Nanobody mutations against a bacterial YchJ-like protein

A helix-borne tryptophan, touched by two of the starting nanobody's loops, was the most distinctive residue at this site. It belongs to the target, a bacterial YchJ-like middle NTF2-like domain-containing protein, of which the sequence below may be one domain.

Target sequence: MTESTQKINCPCNPKKLFSDCCEPYLTGKQKPSTPEALMRSRYTAYTLANIDYIQKTMRKKAAENYDPIGAAKWASSVKWLGLTVVEAPAPKNNSGTVTFFAQFFENNTRQEIVEKSLFEKIDGTWFYVGTCPGEKR

Starting nanobody (VHH): QVQLQESGGGLVQAGGSLRLSCTTSGFTSNIIWYSWFRQAPGEEREFVGRIKSTSGDTRYADSVKGRFTISRDNAKNTFYLQMNSLKTEDTAVYYCAAFEAFSGTTYWGQGTQVTVSS

Here is the predicted structure of the unmutated complex.
């Protein structure tokens, strides 16, 4: 029986180790301090099918409409290729946005999604609260 | 954010056909699949079928395979459920739904009644 002792790069950023990037957030040892850090941790959670992390990092209408069965089905059905953060401006008051695109294979077909995500800071903690209307691709 | 509205429900005789439409608004390009569900009185909501937004691949519940077909018209922001060879057990409120990437949310329409009489 072998345990993996290999250091792995973070799914959200190949220039950082998982242990130095998203792992502290996913394990609850730290909370993301910016909308971008939270968004990257949610992407990483999807690549690991960590649906509980997705759920507990949401608030407001996004949380009310969350579909854990659908999220688990989707997360496990694709091969994740990478994340590009396009824009992550400094938060204004307790609000922030992150624009990103992510690529993945589904049935050996390359797919891409683009999202401008909305974030709010509630009691000192950042949460995902929805999406902005984006440009159609 | 995305809103869905069903139309095309009604009364139809067994063996007949009916086409439901689901029009989306406020829509983003991040919907992974569109779905149809149905719910008969006193029963849980049942999956009918889905269509992947990018590939067009479809999947159906066994109870409707060969009789129901899902299609999509991107130019009209609308997807459809073509129901053929209808049976009385197909009587239900039909809901359309959309699953959004990364948020992990499913958005639901209000439902449209389909009644199949013998």
């Amino acid at each position: 029986m072998t345990e993996s002792t290999q250091k792995i790069n973070c799914p959200c950023n190949p220039k950082k180790l998982f242990s130095d990037c998203c792992e502290p957030y996913l394990t609850g040892k730290q909370k993301p301090s910016t909308p971008e850090a939270l968004m990257r941790s949610r992407y990483t959670a999807y690549t690991l099918a960590n649906i509980d992390y997705i759920q507990k990092t949401m608030r407001k209408k996004a949380a009310e409409n969350y579909d854990p069965i659908g999220a688990a089905k989707w997360a496990s059905s694709v091969k994740w290729l990478g994340l590009t953060v396009v824009e992550a401006p400094a938060p204004k008051n307790n609000s922030g946005t992150v624009t990103f695109f992510a690529q993945f294979f589904e049935n050996n077909t390359r797919q891409e999604i683009v999202e401008k995500s909305l974030f709010e800071k509630i009691d000192g903690t950042w949460f995902y609260v929805g999406t902005c209307p984006g440009e159609k691709r | 954010q995305v809103q869905l509205q069903e139309s095309g429900g009604g009364l139809v005789q067994a063996g007949g056909s009916l086409r439901l439409s689901c029009t989306t608004s406020g829509f983003t390009s991040n919907i992974i699949w569109y779905s149809w569900f149905r719910q008969a009185p006193g029963e849980e909501r049942e999956f009918v079928g889905r269509i992947k937004s990018t590939s067009g691949d479809t999947r159906y519940a066994d109870s409707v395979k060969g009789r129901f077909t899902i299609s999509r018209d991107n130019a009209k922001n609308t997807f459809y459920l073509q129901m053929n060879s209808l049976k009385t057990e197909d009587t239900a409120v039909y809901y359309c739904a959309a699953f959004e990437a990364f948020s992990g949310t499913t958005y639901w329409g209000q439902g449209t009644q389909v009644t199949v009489s013998s």

All structures and outcomes here came from a prediction model, and none was measured in an assay. Numbering runs sequentially along each chain, without an antibody scheme.

The tryptophan, target Trp74, lay against binder Ile32 and Trp33 from CDR1 and Phe99 and Ala101 from CDR3. Binder Phe102 also reached it, within an aromatic pocket that included target Tyr43, Tyr46 and Phe100. The CDR3 backbone hydrogen-bonded to target Arg42, Tyr46, Asn65 and Asp67, while Lys52 in CDR2 formed a salt bridge with target Glu106. Every mutation below was made in the binder, and each candidate was compared with the running best.

1. Changing isoleucine 32 to methionine in CDR1 was predicted to be severely damaging. Ile32 had rested against target Trp74, and with methionine the model found no reliable binding arrangement. Both side chains are hydrophobic, so shape may have mattered: a flexible, unbranched chain could support the indole ring less well than compact isoleucine. The start remained the running best.

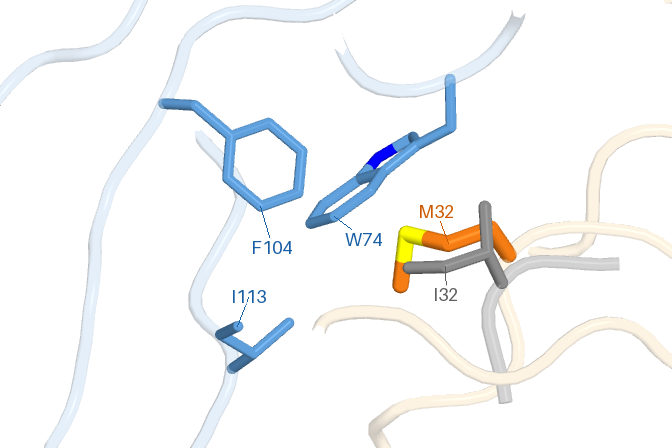
Isoleucine 32 to methionine, with the old side chain in gray, the new one in orange and target Trp74, Phe104 and Ile113 in blue. These views use one predicted model apiece and draw its polar contacts as dashes; some don't hold up in repeat predictions, and the text doesn't count them.

2. With aspartate 57 to isoleucine in CDR2, computed binding went up. The aspartate had only grazed Asn107 in a target loop, whereas the isoleucine packed against it. A carboxylate is costly to strip of water, so a nonpolar side chain probably settled against this surface more easily. This candidate became the running best.

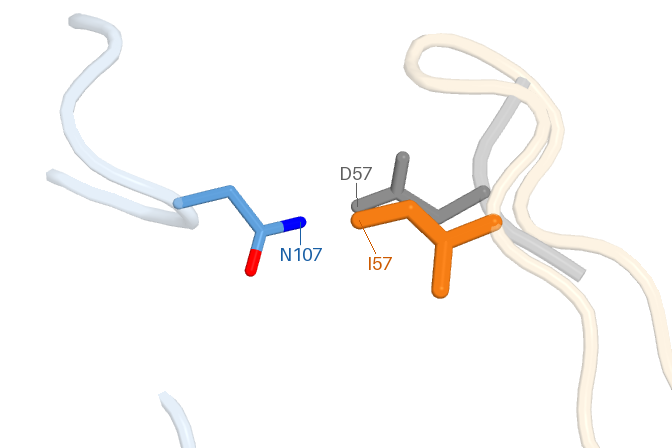
Aspartate 57 to isoleucine, shown with target Asn107.

3. This candidate combined glutamate 100 to tyrosine, serine 103 to proline and glycine 104 to arginine in CDR3, and it was far less likely to bind, by the model. Glu100 had brushed target Thr131, Ser103 had leaned on target Tyr128, and the Gly104 backbone had hydrogen-bonded to target Tyr46 and Asp67. No trustworthy complex emerged afterward. Proline restricts the backbone and arginine needs much more room than glycine, so either could have disrupted the loop, but the blame could not be divided. All three were dropped.

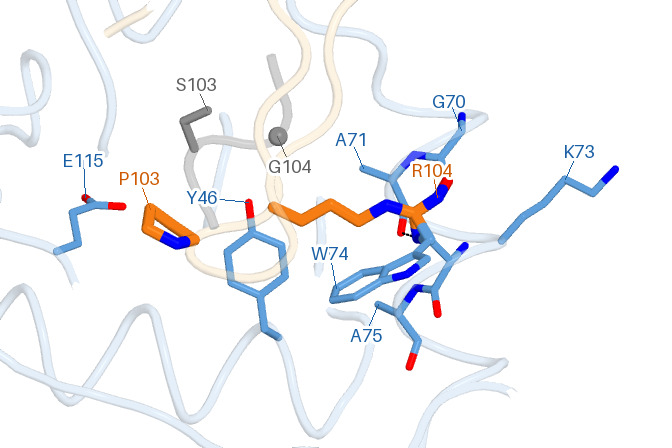
Glycine 104 to arginine and serine 103 to proline, with target residues including Tyr46, Ala71, Trp74 and Glu115.

4. Phenylalanine 27 to methionine in CDR1, serine 55 to glycine in CDR2 and phenylalanine 99 to arginine in CDR3 together decreased predicted affinity sharply. Phe27 had lain against target Pro133, Ser55 had just reached target Asn107, and Phe99 had covered target Asp67, Gly70, Ala71 and Trp74. The model could not place the mutant with confidence, and it was discarded. Putting a charge on that largely nonpolar helix face was a plausible cause, though it was not tested alone.

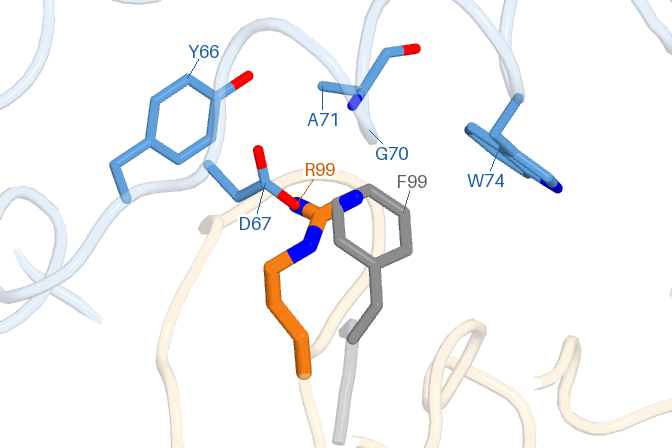
Phenylalanine 99 to arginine, with target Tyr66, Asp67, Gly70, Ala71 and Trp74.

5. Mutating threonine 54 to valine in CDR2 was predicted to be beneficial. In the running best, Thr54 made only glancing contact with Gln111 on a target strand. Valine, similar in shape but with a methyl in place of the hydroxyl, packed against that glutamine, and binder Lys52 gained a hydrogen bond to target Asn107. A snugger fit of CDR2 may explain the gain. Val54 was carried forward alongside Ile57.

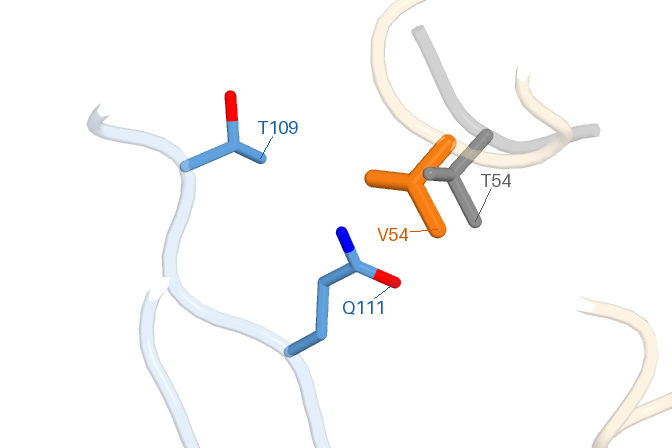
Threonine 54 to valine, beside target Thr109 and Gln111.

6. Glycine 104 to leucine, alone in CDR3, was predicted to be strongly deleterious. The glycine had held this stretch against target Tyr46 and Asp67 through backbone hydrogen bonds, and the leucine version had no dependable docked structure. Where the main chain runs so close to the target, there is probably little room for a bulky side chain. Glycine stayed.

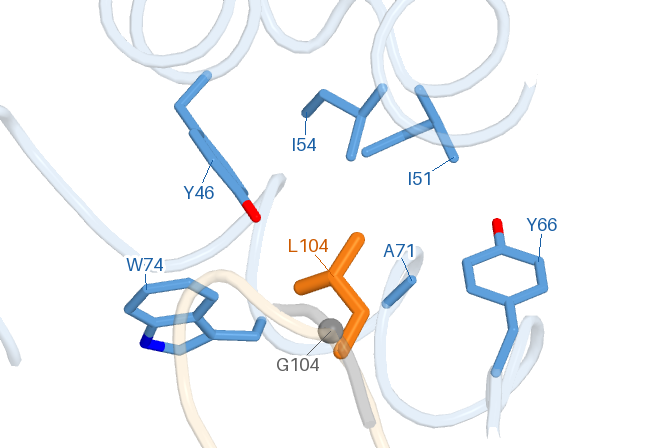
Glycine 104 to leucine, among target Tyr46, Ile51, Ile54, Tyr66, Ala71 and Trp74.

7. When phenylalanine 27 to valine in CDR1 was joined by phenylalanine 99 to isoleucine and glutamate 100 to histidine in CDR3, computed binding went down steeply. By now Phe27 only skimmed target Val114 and Gly134, as Glu100 did target Thr131, while Phe99 sat on target Gly70, Ala71 and Trp74. The mutant's placement was too uncertain to read. Loss of the flat ring at position 99 was the natural suspect, but the other mutations could have contributed. None was kept.

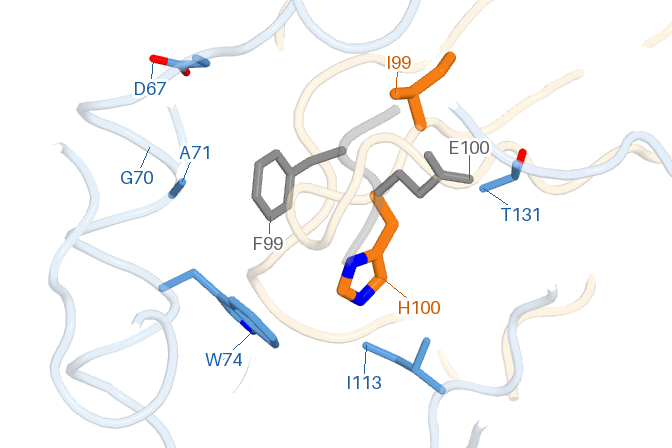
Phenylalanine 99 to isoleucine and glutamate 100 to histidine, with target Asp67, Gly70, Ala71, Trp74, Ile113 and Thr131.

8. Asparagine 30 to aspartate in CDR1 was predicted to be neutral. The new side chain still lay against target Ile113 but lost the hydrogen bond to the backbone of target Val114, consistent with aspartate lacking the amide donor. Meanwhile binder Thr28 and Ser29 gained hydrogen bonds to target Thr131 and Glu115, respectively. The changes may have cancelled out, and the running best kept Asn30.

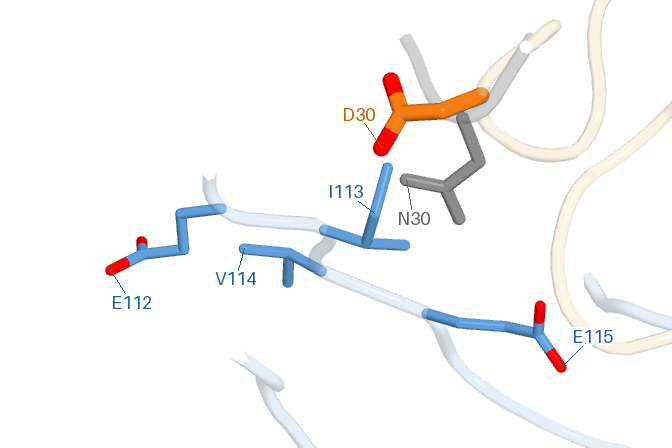
Asparagine 30 to aspartate, alongside target Glu112, Ile113, Val114 and Glu115.

9. Turning phenylalanine 102 to aspartate in CDR3 made the nanobody much less likely to bind, by the model. The ring had nestled among target Tyr43, Tyr46, Phe100 and Ile113, with the residue's backbone bonded to target Arg42 and Tyr46. Aspartate gave no convincing complex and was rejected. It presumably left the pocket underfilled while bringing a charge into mostly hydrophobic surroundings.

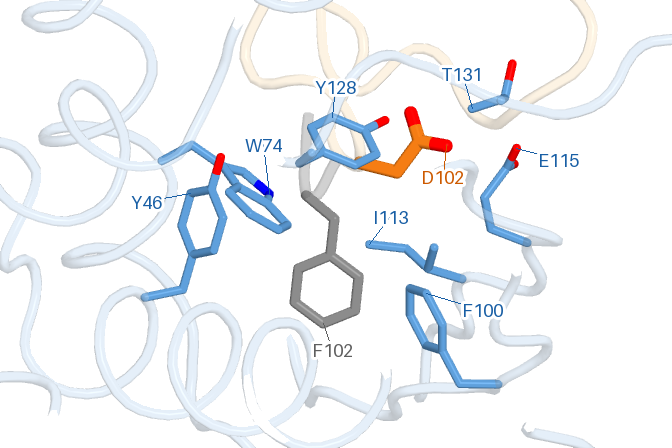
Phenylalanine 102 to aspartate, with target residues including Tyr46, Trp74, Phe100, Ile113 and Glu115.

10. Phenylalanine 102 to valine caused a large decrease in predicted affinity. Valine kept the backbone bonds to target Arg42 and Tyr46 and touched target Phe100, Glu115 and Tyr128, but it no longer packed against Tyr43, Tyr46 or Ile113. The hydrogen bonds from binder Gly104 to target Tyr46 and from binder Lys52 to target Asn107 also disappeared. Being nonpolar was apparently not enough without the reach of a ring, and Phe102 stayed.

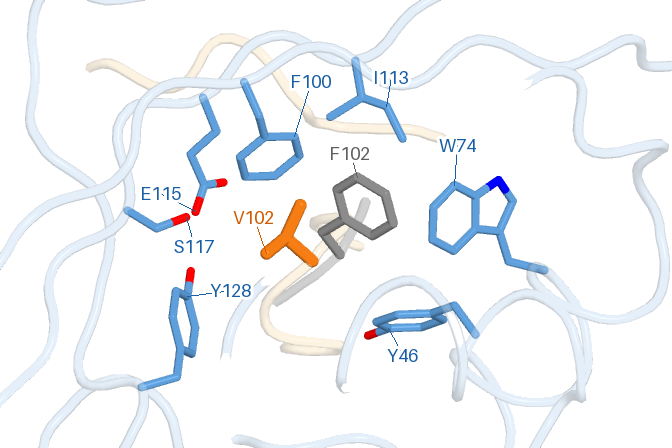
Phenylalanine 102 to valine, with target residues including Tyr46, Phe100, Ile113, Glu115 and Tyr128.

11. Isoleucine 57 to tryptophan in CDR2, with phenylalanine 102 to tyrosine and glycine 104 to alanine in CDR3, was predicted to be tolerated, with no clear change. Trp57 lost the packing on target Asn107, and binder Lys52 traded its bond to that residue for packing on target Glu106. Tyr102 added hydrogen bonds to target Arg42 and the backbone of target Met39. Ala104 lost the bond to target Tyr46, kept the one to Asp67 and met Tyr66 and Ala71, suggesting that a methyl could fit here. Gains and losses may have balanced, and the running best was unchanged.

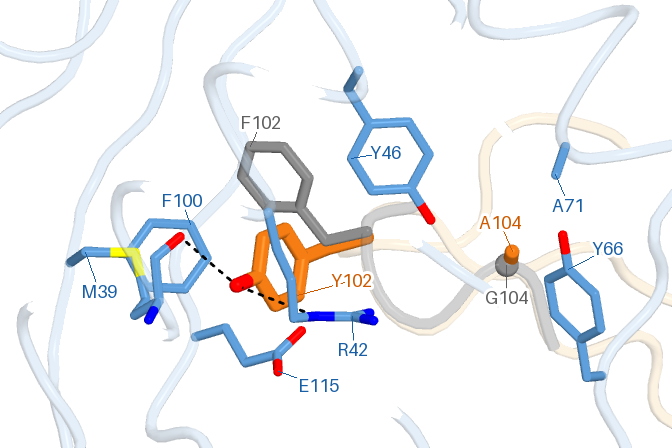
Phenylalanine 102 to tyrosine and glycine 104 to alanine, with target Met39, Arg42, Tyr46, Tyr66, Ala71, Phe100 and Glu115.

12. On its own, phenylalanine 99 to asparagine in CDR3 was predicted to be highly damaging. The ring had covered target Gly70, Ala71 and Trp74, and without it the model settled on no credible complex. Glycine and alanine leave a shallow patch on a helix, which a broad ring probably fills far better than a short polar amide. Phe99 was retained, and the result supported the suspicion raised by candidates 4 and 7.

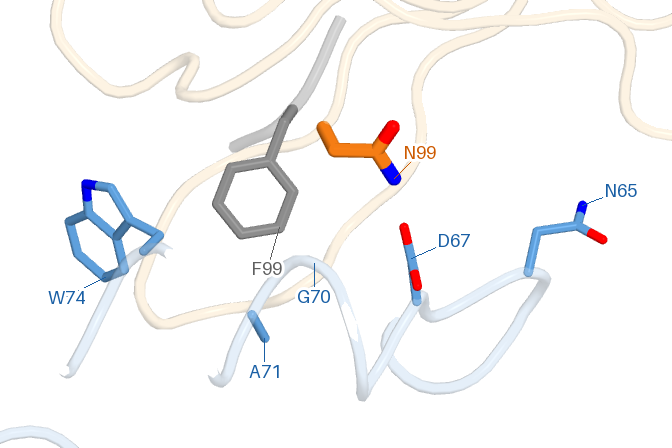
Phenylalanine 99 to asparagine, with target Asn65, Asp67, Gly70, Ala71 and Trp74.

13. After isoleucine 32 to tyrosine in CDR1, computed binding went down. Tyrosine kept contact with target Trp74, reached Phe104 and hydrogen-bonded to Glu106. Binder Lys52 gained packing on target Glu106 but lost its bond to target Asn107. These contacts did not readily explain the decline, although the methionine and tyrosine results together suggested a preference for isoleucine's compact, branched shape. The mutation was dropped.

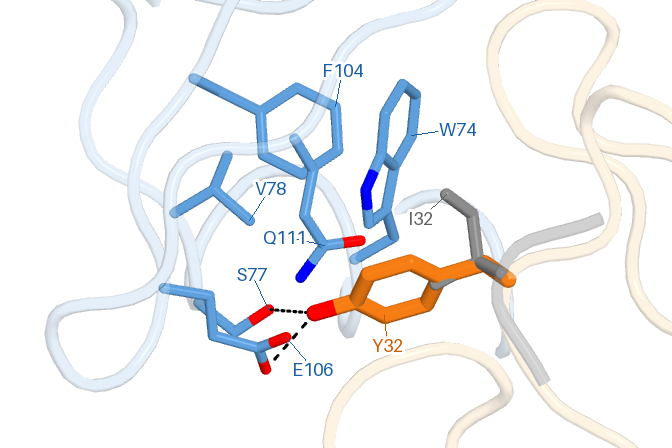
Isoleucine 32 to tyrosine, with target Trp74, Ser77, Val78, Phe104, Glu106 and Gln111.

14. Phenylalanine 102 to tyrosine, this time alone, was predicted to be deleterious. Tyrosine kept the backbone bonds and much of the aromatic packing, and it hydrogen-bonded to the backbone of target Met39, but contact with target Ile113 was lost. Burying the hydroxyl may have cost more than the new bond repaid. By comparison, Trp57, Ala104 or both had apparently offset this penalty in candidate 11. The running best kept phenylalanine.

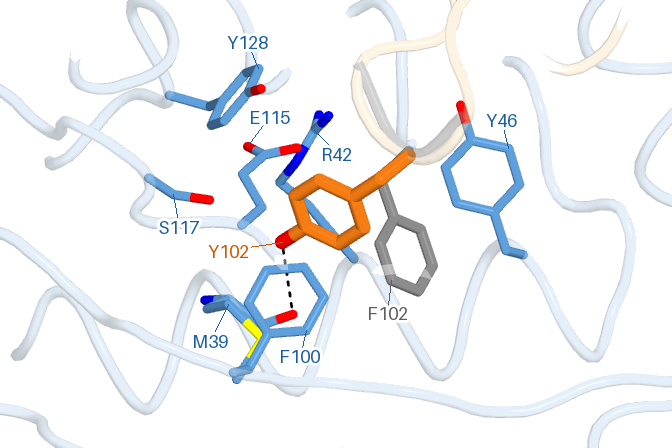
Phenylalanine 102 to tyrosine, with target Met39, Arg42, Tyr46, Phe100, Glu115, Ser117 and Tyr128.

15. This candidate combined phenylalanine 27 to glycine in CDR1, arginine 50 to lysine in CDR2 and threonine 105 to serine in CDR3, and predicted affinity increased. Phe27 had hardly engaged the target, and Gly27 made no lasting contact. Arg50 had pressed against the like-charged target Lys73, whereas Lys50 had no persistent partner. Ser105 preserved the packing on target Asn65, which binder Tyr107 now joined, while binder Trp33 lost contact with target Lys73. Reduced charge repulsion was a reasonable explanation, but no single mutation could be credited. All three were kept.

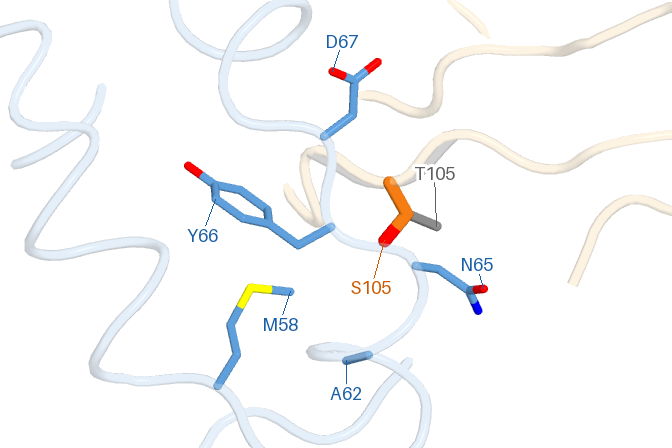
Threonine 105 to serine, with target Met58, Ala62, Asn65, Tyr66 and Asp67.

Candidate 15 was the best overall, differing from the start by Gly27, Lys50, Val54, Ile57 and Ser105. Its interface was modelled with confidence, and its computed binding was far better than that of the starting nanobody.

Final sequence: QVQLQESGGGLVQAGGSLRLSCTTSGGTSNIIWYSWFRQAPGEEREFVGKIKSVSGITRYADSVKGRFTISRDNAKNTFYLQMNSLKTEDTAVYYCAAFEAFSGSTYWGQGTQVTVSS

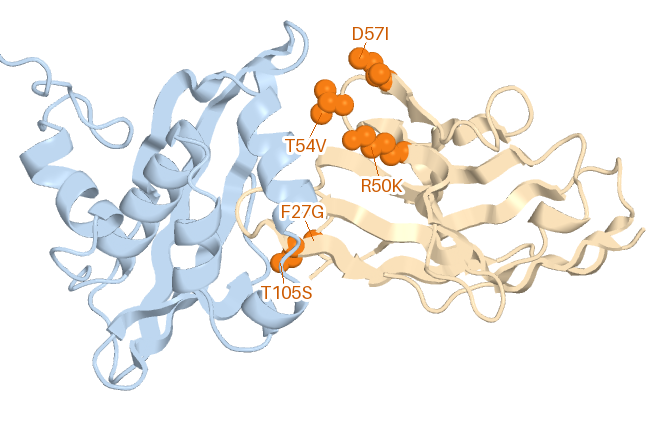
The whole final complex, with the target in pale blue, the binder in pale orange and the side chains that differ from the start as orange spheres.

For this target, the predictions favored a binder anchored by two CDR3 phenylalanines: Phe102 in the pocket lined by target Tyr43, Tyr46, Phe100 and Ile113, and Phe99 over target Gly70, Ala71 and Trp74. Binder Ile32 supplied the preferred branched side chain beside that tryptophan. Binder position 104 was best kept tiny, probably so that the CDR3 backbone could bond to target Tyr46, Asn65 and Asp67; alanine was tested there only in combination. In CDR2, the model preferred aliphatic residues at 54 and 57 against target Gln111 and Asn107, with Lys52 still paired to target Glu106.

The predictions argued against bulk at binder position 104, loss of the ring at 99 or 102, a hydroxyl added at 102 by itself, and longer side chains at 32. More tentatively, they favored keeping positive charge from crowding target Lys73.